# Redesigning a small binder for the zinc uptake regulator Zur

The target is the zinc uptake regulation protein Zur from Myxococcota.

Target sequence: MVAVSQPGKPLTLDEMRAILRAKGLRATTSRVAVLEHLLQATTPVSHAELAAELGPRGWDRATLYRNLIDLTEVGLVRRADVGDHVWRFELLKEGPRHRTDEHPHFVCDECGDIQCLPDESIQIKAARGAPRSLRRRGVQIQLKGRCDRCIGP

Starting binder: SNFHEPNLNVPLTPEQARIVERALDRVRREGDASLREQARTLEEAARETGDPHAKKVLFFMALILRAYAQ

Structure prediction before any mutation:
């Protein structure tokens, strides 16, 4: 992995605050930290994972969860379901070509690895009679199977 | 040039970094573009890539520029 800027250094507080204020949110330090963490993540993040990473900095689990909900309500974050019993969160990706703001996820049912797949890696054709949500609005696409590592040669 | 390049500390693969850097080069070549115009260029670049993480990063950079343009 190649970092765009210095590893481990947080983004500027002013930039995060500007985004939050533009969405009508108070730019608290906990909310900035949550937003920054989700920007750095390459896969959807659970509330428990977020709490493990940010809890040592002084915020309790309820505060972090409320931040996730607030960010979801203003359209910065979406809740992803990857097929386990755990809600996960990721920054909303805006794709004006698509109604849906999500991309496919592949979840290994042996090792649990999650892969965010490129949009073009799979193609789903809606047959006549398919629900209108499949054509008009985003659906969540979750593929479950064994990953290349677990399949082996 | 009034380009305000966001400083993001985001892990990227070499391919993702190349995608992001190409988009930034497009913005840099538009020397006198406003912040909103720069954001639009980044959003266009985001739409052109299928890589979900690079797309997210480019869109987020555009959000920063739009927030400063207010």
């Amino acid at each position: 992995m190649v970092a765009v800027s210095q590893p481990g250094k947080p983004l500027t507080l002013d930039e995060m605050r500007a985004i939050l204020r533009a969405k009508g949110l108070r730019a608290t330090t906990s909310r900035v930290a949550v937003l920054e963490h989700l920007l750095q993540a390459t896969t959807p993040v659970s509330h428990a994972e977020l709490a493990a990473e940010l809890g040592p900095r002084g915020w309790d689990r309820a505060t972090l969860y409320r931040n996730l909900i607030d960010l979801t309500e203003v359209g910065l974050v979406r809740r992803a379901d990857v097929g386990d019993h755990v809600w996960r969160f990721e920054l909303l990706k805006e794709g004006p070509r698509h109604r849906t703001d999500e991309h496919p996820h592949f979840v290994c049912d042996e090792c649990g690895d999650i892969q965010c797949l490129p949009d073009e890696s799979i193609q789903i054709k809606a047959a006549r009679g398919a629900p209108r949500s499949l054509r008009r609005r985003g659906v969540q696409i979750q593929l479950k199977g064994r990953c290349d590592r677990c399949i082996g040669p | 040039s009034n380009f305000h390049e966001p400083n993001l500390n985001v892990p990227l693969t070499p391919e993702q970094a190349r995608i992001v850097e190409r988009a930034l080069d497009r913005v840099r070549r538009e020397g006198d573009a406003s912040l909103r115009e720069q954001a639009r260029t980044l959003e266009e670049a985001a739409r052109e890539t299928g890589d979900p993480h690079a797309k997210k990063v480019l869109f987020f950079m555009a959000l920063i520029l739009r927030a400063y343009a207010q």

No laboratory measurement stands behind what follows: the structures and the effects on binding are all computed predictions.

## L12→W / G50→A

The first variant changes two loop positions of the binder. In the starting design, which is the current lead, L12 lightly touches the target's M1, V2 and V4, while G50 grazes P118, D119 and E120. What happens when the first becomes a large aromatic and the second gains a methyl group?

The variant is predicted to bind far more weakly, and the model no longer settles on one placement, so there are no new contacts to read. Added bulk in loops that sit close to the target may be the trouble, but the pair cannot be separated. The lead is unchanged.

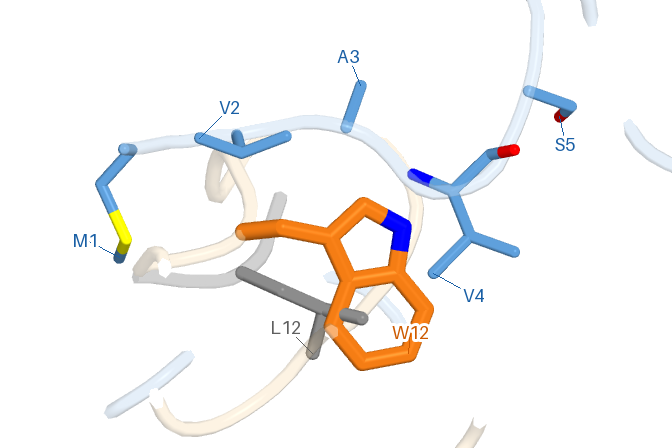
*L12→W laid onto the earlier design's pose, near target residues M1 to S5; old side chain gray, new one orange, target residues blue. Each close-up shows one of several predicted models, with close polar atoms joined by dashes; the text goes by what most predictions agree on, which may be fewer bonds.*

## V10→F

V10 lies in the same binder loop, with its small greasy side chain against the target's L39. The swap keeps the greasy character but adds a good deal of size.

Computed binding goes down sharply, and again no reliable placement emerges. Since both side chains are hydrophobic, size is the likelier problem: there may be little spare room beside L39. The starting design remains the lead.

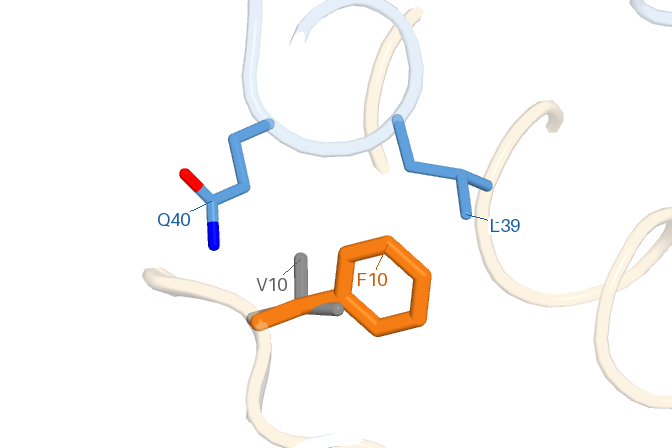
*V10→F, with target residues L39 and Q40.*

## K56→F

K56 sits on the binder's third helix. Its side chain hydrogen-bonds to the backbone of the target's L38, L39 and A41, and its length also lies along L39 and L91. Phenylalanine could keep the greasy contact but cannot form those hydrogen bonds.

The modelled interaction gets much weaker, with no dependable pose left to examine. The lost hydrogen bonds are the probable reason. K56 stays in the lead.

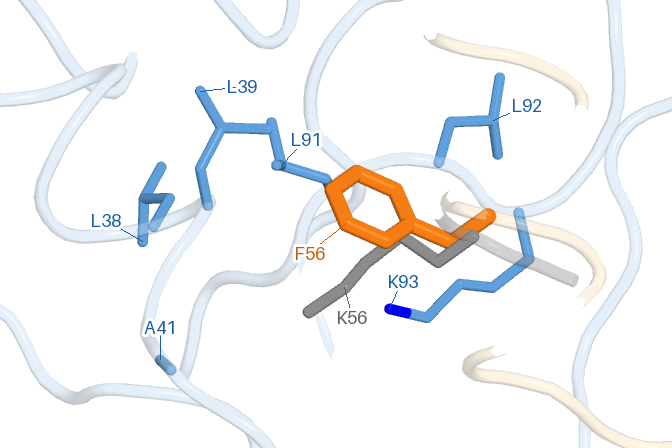
*K56→F, with target residues L38, L39, A41, L91, L92 and K93.*

## P52→K

P52, at the third helix, rests against the target's C116, L117 and P118. The swap exchanges a compact, uncharged residue for a long, positively charged one.

The modelled interface deteriorates, though less drastically than in the variants before it. K52 gives up all three contacts and only brushes the target's K93. Two positive charges near each other tend to repel, which may add to the cost of the lost contacts. The lead keeps P52.

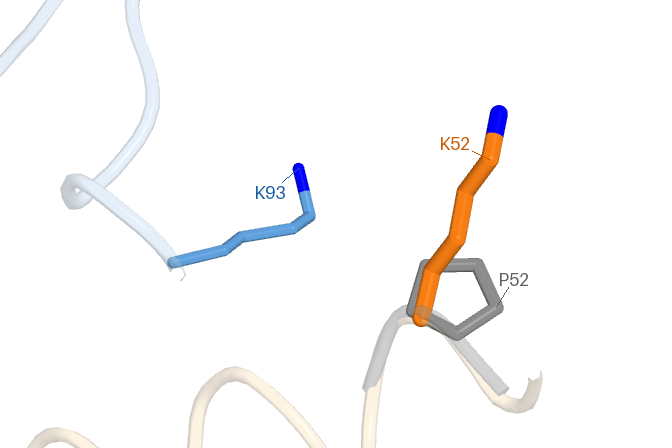
*P52→K, with the old binder laid onto the new pose and target residue K93 shown.*

## L12→V / F60→L

L12 returns, this time trimmed to valine, alongside a swap on the third helix. There F60 reaches into a greasy cluster of target residues: M16, I19, L35, L39 and L91. Leucine is also greasy, but smaller and not aromatic.

This variant is predicted to bind far more weakly, without a trustworthy pose. F60 has much the larger set of contacts to lose, so underfilling that cluster is a reasonable suspicion, but L12→V could share the blame. Neither swap is carried forward.

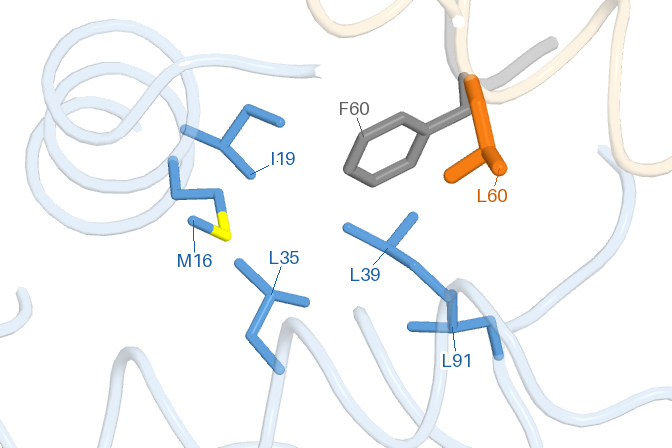
*F60→L, with target residues M16, I19, L35, L39 and L91.*

## K55→Q / K56→F

Here K56→F comes back with a neighbour. K55 lies against the target's K93, and glutamine would remove its positive charge. K56 still holds the backbone of L38, L39 and A41 in the lead.

Computed binding falls steeply, and the model offers no firm placement. K56→F gave a similarly large loss by itself, so it may account for this one too; what K55→Q does remains hidden. The lead stands.

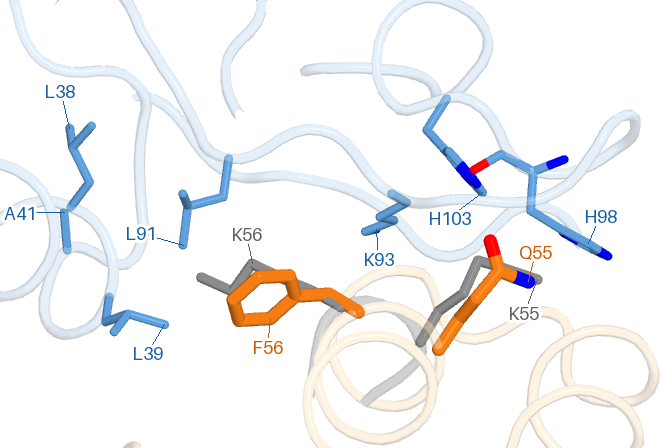
*K55→Q / K56→F, with target residues L38, L39, A41, L91, K93, H98 and H103.*

## D25→E

D25 is on the binder's first helix and has no steady contact with the target. The swap lengthens the side chain slightly and keeps its negative charge.

The modelled interaction is essentially unchanged. E25 finds no steady contact either, which fits a conservative change away from the interface. The lead keeps D25.

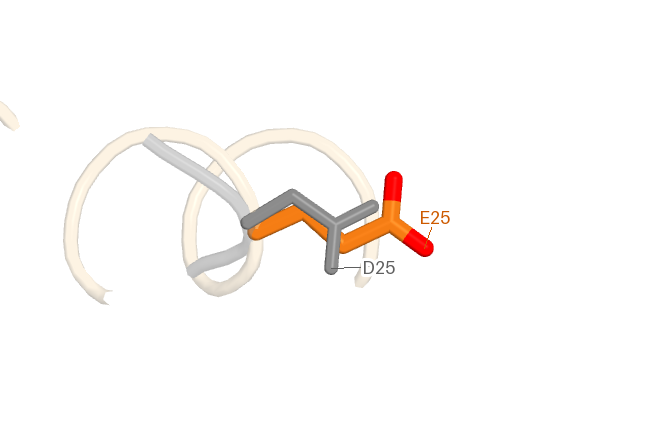
*D25→E; no target residue is close enough to be drawn.*

## R47→Y

R47, on the second helix, just brushes the target's R97. Tyrosine removes a positive charge and brings an aromatic ring with a hydroxyl group.

Predicted binding comes out about level with the lead. Y47's side chain now hydrogen-bonds to the backbone of G95, and the binder's P52 gains contact with K93. These look like improvements, yet they bring no predicted benefit, and the contacts do not say why. R47 stays.

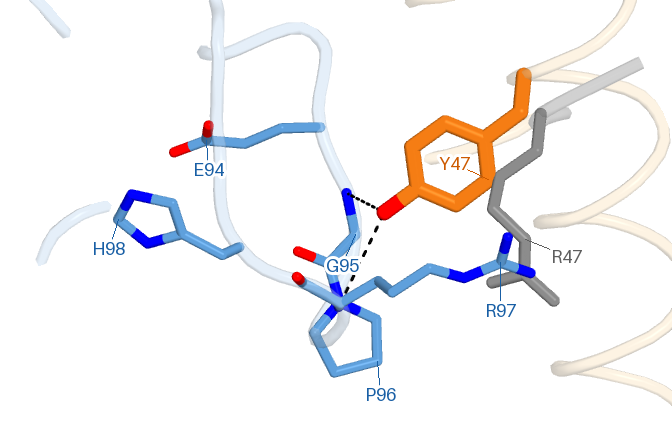
*R47→Y, with target residues E94, G95, P96, R97 and H98.*

## F59→Q

F59, on the third helix, lies against the target's E94. Glutamine swaps its aromatic ring for a flexible, polar amide.

The variant is predicted to bind far more weakly, even though Q59 touches both K93 and E94 and its side chain hydrogen-bonds to E94's backbone. The contact list alone would not suggest such a loss. Losing the ring's broad greasy surface is one possible explanation. The lead keeps F59.

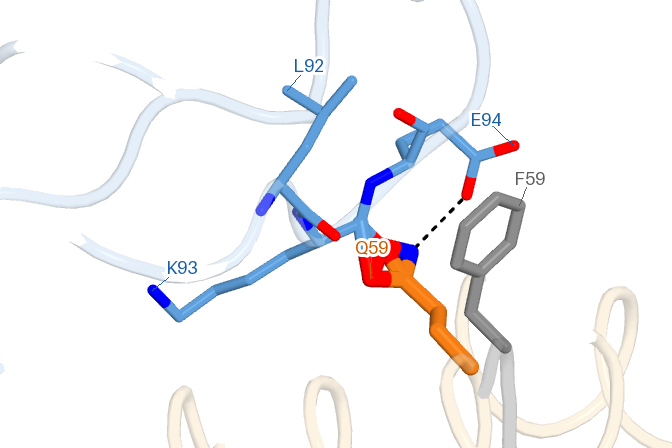
*F59→Q, with target residues L92, K93 and E94.*

## F59→Y

The same position is tried again, now with the ring kept and a hydroxyl group added. The starting point is still F59 against E94.

The modelled interface improves, and this variant becomes the current lead. Y59 touches L92, K93, E94 and G95. Elsewhere, the binder's H4 hydrogen-bonds to E15 and P52 reaches K93. An aromatic ring with a polar edge plausibly suits this mixed stretch of greasy, charged and small residues.

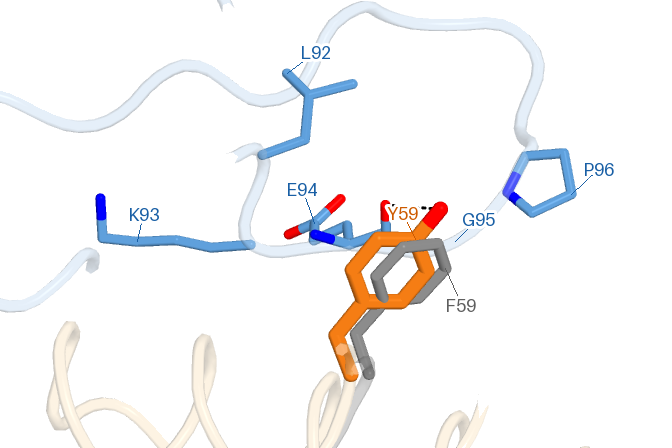
*F59→Y, with target residues L92, K93, E94, G95 and P96.*

## V10→F / P11→Y

Built on the Y59 lead, this variant enlarges two neighbouring loop residues. V10 sits against the target's L39, and P11 against Q40.

Computed binding drops heavily. F10 still touches L39, but Y11 has no steady contact, the pose shifts, and H4 loses its hydrogen bond to E15. A new contact between K55 and E94 does not make up for this. Too much bulk in the loop is a fair inference, though the two swaps cannot be told apart here. The Y59 design remains the lead.

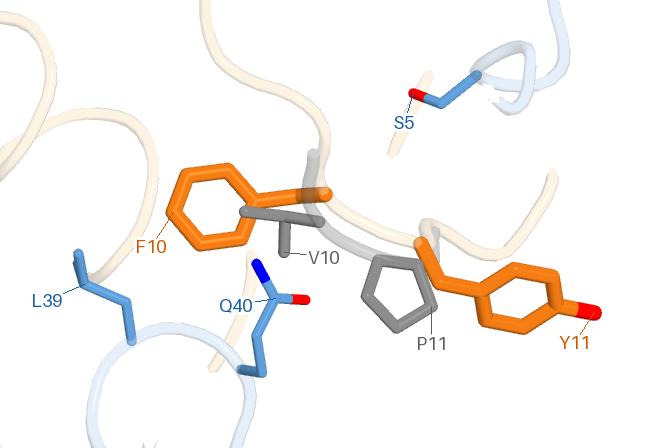
*V10→F / P11→Y, with target residues S5, L39 and Q40.*

## K56→Q

In the lead, K56 hydrogen-bonds through its side chain to the backbone of L38, L39 and A41, and lies along L39, L91 and K93. Glutamine can also form hydrogen bonds, but it is shorter and uncharged.

The modelled interaction becomes far weaker, and no convincing pose survives. Polarity alone therefore seems insufficient; lysine's length, charge or both may matter. K56 is kept.

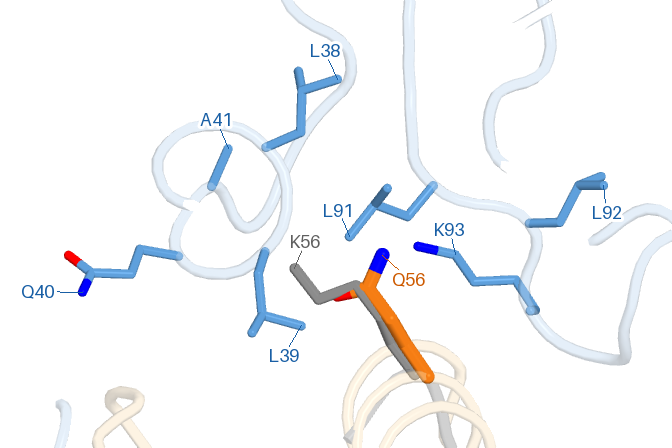
*K56→Q, with target residues L38, L39, Q40, A41, L91, L92 and K93.*

## P11→E / I64→W

This variant pairs a loop swap with one on the third helix. P11 touches the target's Q40, while I64 lies against E15 and I19.

It is predicted to bind more weakly, by a plain but not extreme margin. E11's backbone hydrogen-bonds to Q40, and W64 keeps both of I64's contacts. The pose shifts, however, and both H4 and Y68 lose their contacts with E15. Those losses may contribute, but neither swap can be singled out. The lead is unchanged.

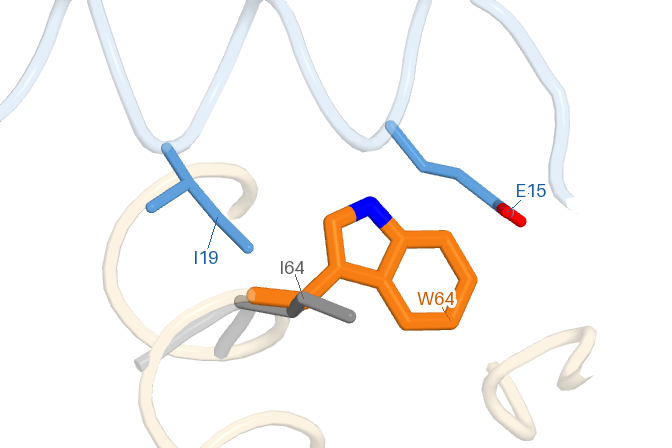
*I64→W, with target residues E15 and I19.*

## L63→Q

L63, on the third helix, rests against the target's I19. The swap puts a polar amide where a greasy side chain was.

Computed binding goes down by a large margin, with no settled pose. A polar group beside I19 is a plausible cost, but without a pose this stays a guess. L63 remains in the lead.

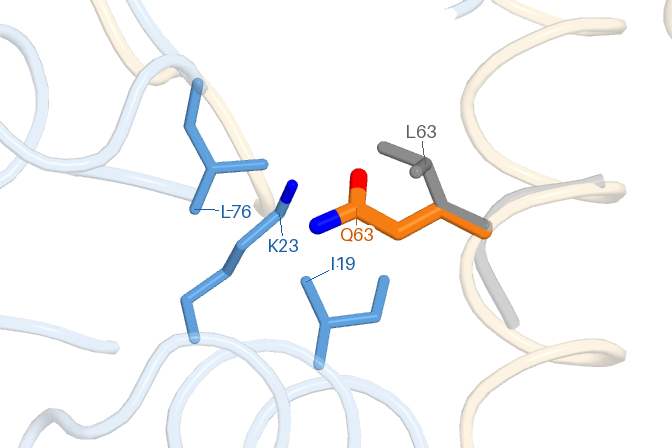
*L63→Q laid onto the earlier design's pose, with target residues I19, K23 and L76.*

## L24→W / L63→Q

L63→Q appears again, now with a swap on the first helix, where L24 has no steady target contact. L63 still touches I19 in the lead.

The modelled interface improves, and both swaps are carried forward. Q63 keeps its contact with I19, W24 gains none that is steady, the pose shifts, and I64 loses I19. These contacts do not explain the gain. L63→Q failed without W24, so its effect depends on its surroundings; W24 has not been tested alone.

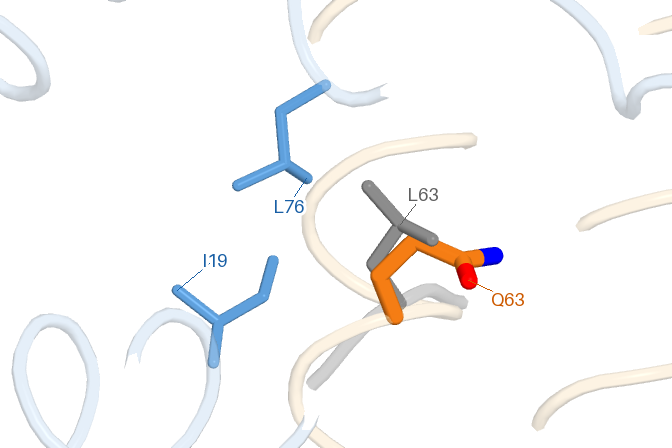
*L63→Q, with target residues I19 and L76.*

## P6→F

P6 is in the loop near the start of the binder and has no steady target contact. The swap replaces a rigid proline with a large aromatic residue.

The variant is predicted to bind more tightly and becomes the current lead, now carrying F6, W24, Y59 and Q63. F6 and the target's A3 hydrogen-bond backbone to backbone. The pose shifts, L12 reaches V4, and I64 regains I19. These contacts may help, but what the aromatic ring itself contributes is unclear.

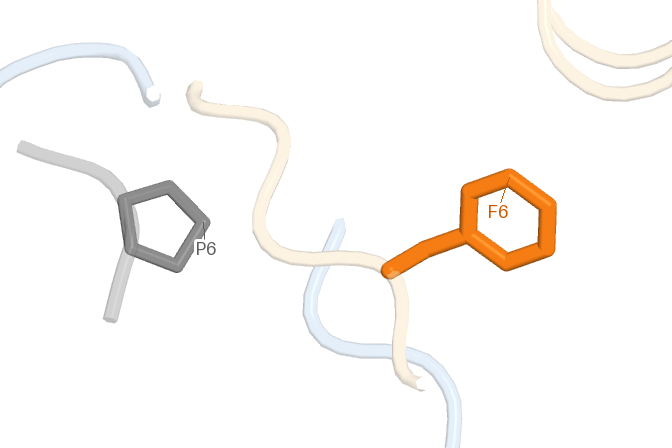
*P6→F, with the old binder laid onto the new pose; no target residue is close enough to be drawn.*

## K55→R

K55 lies against the target's K93 and E94. Arginine preserves the positive charge while changing the shape of the group that carries it.

Predicted binding stays about the same. R55 keeps K93 and forms a salt bridge with D119, and P52 touches P118, but contact with E94 is gone and L12 loses V4. Gains and losses may roughly cancel. K55 stays.

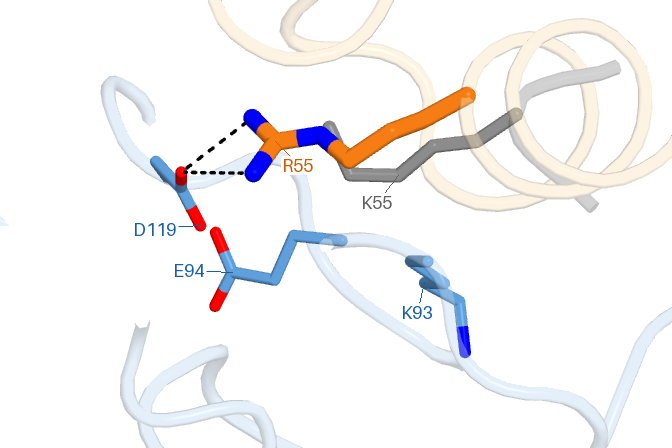
*K55→R, with target residues K93, E94 and D119.*

## The final design

The best design overall carries P6→F, L24→W, F59→Y and L63→Q, and is predicted to bind far more tightly than the starting binder.

Final binder: SNFHEFNLNVPLTPEQARIVERAWDRVRREGDASLREQARTLEEAARETGDPHAKKVLYFMAQILRAYAQ

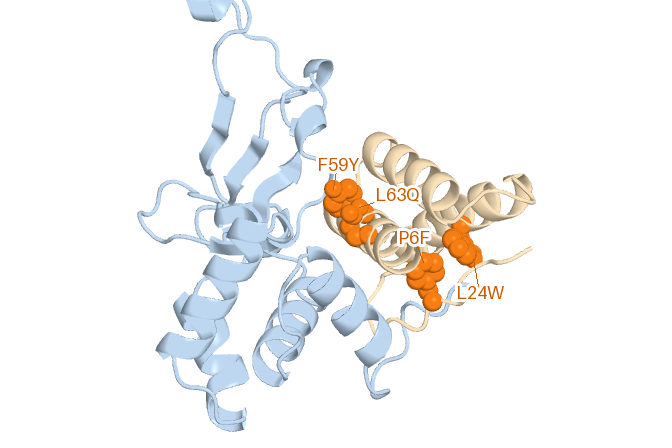
*The whole final complex, with the target in pale blue, the binder in pale orange, and the side chains that differ from the start as orange spheres.*

## What this target wants from a binder

The predictions favor a third helix that carries most of the interface. At position 56 they favor lysine, whose side chain holds the backbone of L38, L39 and A41; phenylalanine and glutamine both fail there. Position 59 wants an aromatic, with tyrosine ahead of phenylalanine and glutamine far behind. At position 60, phenylalanine fills the greasy cluster around I19, L39 and L91; leucine looks risky, though it was tried only alongside L12→V.

Around that core, position 52 favors compact proline over lysine. Position 55 accepts either lysine or arginine, while glutamine was never tested apart from a damaging swap. Position 63 depends on context: glutamine fails alone but belongs to a winning pair with W24.

In the loop facing the target's first residues and L39, a small greasy residue such as V10 is favored, and phenylalanine there is best avoided. Swaps at L12 and P11 appeared only in losing pairs, so caution is wiser than a firm rule. F6 is favored, for reasons only partly visible. Finally, extra contacts are not a reliable guide: Q59 gained some and was still predicted to bind far more weakly.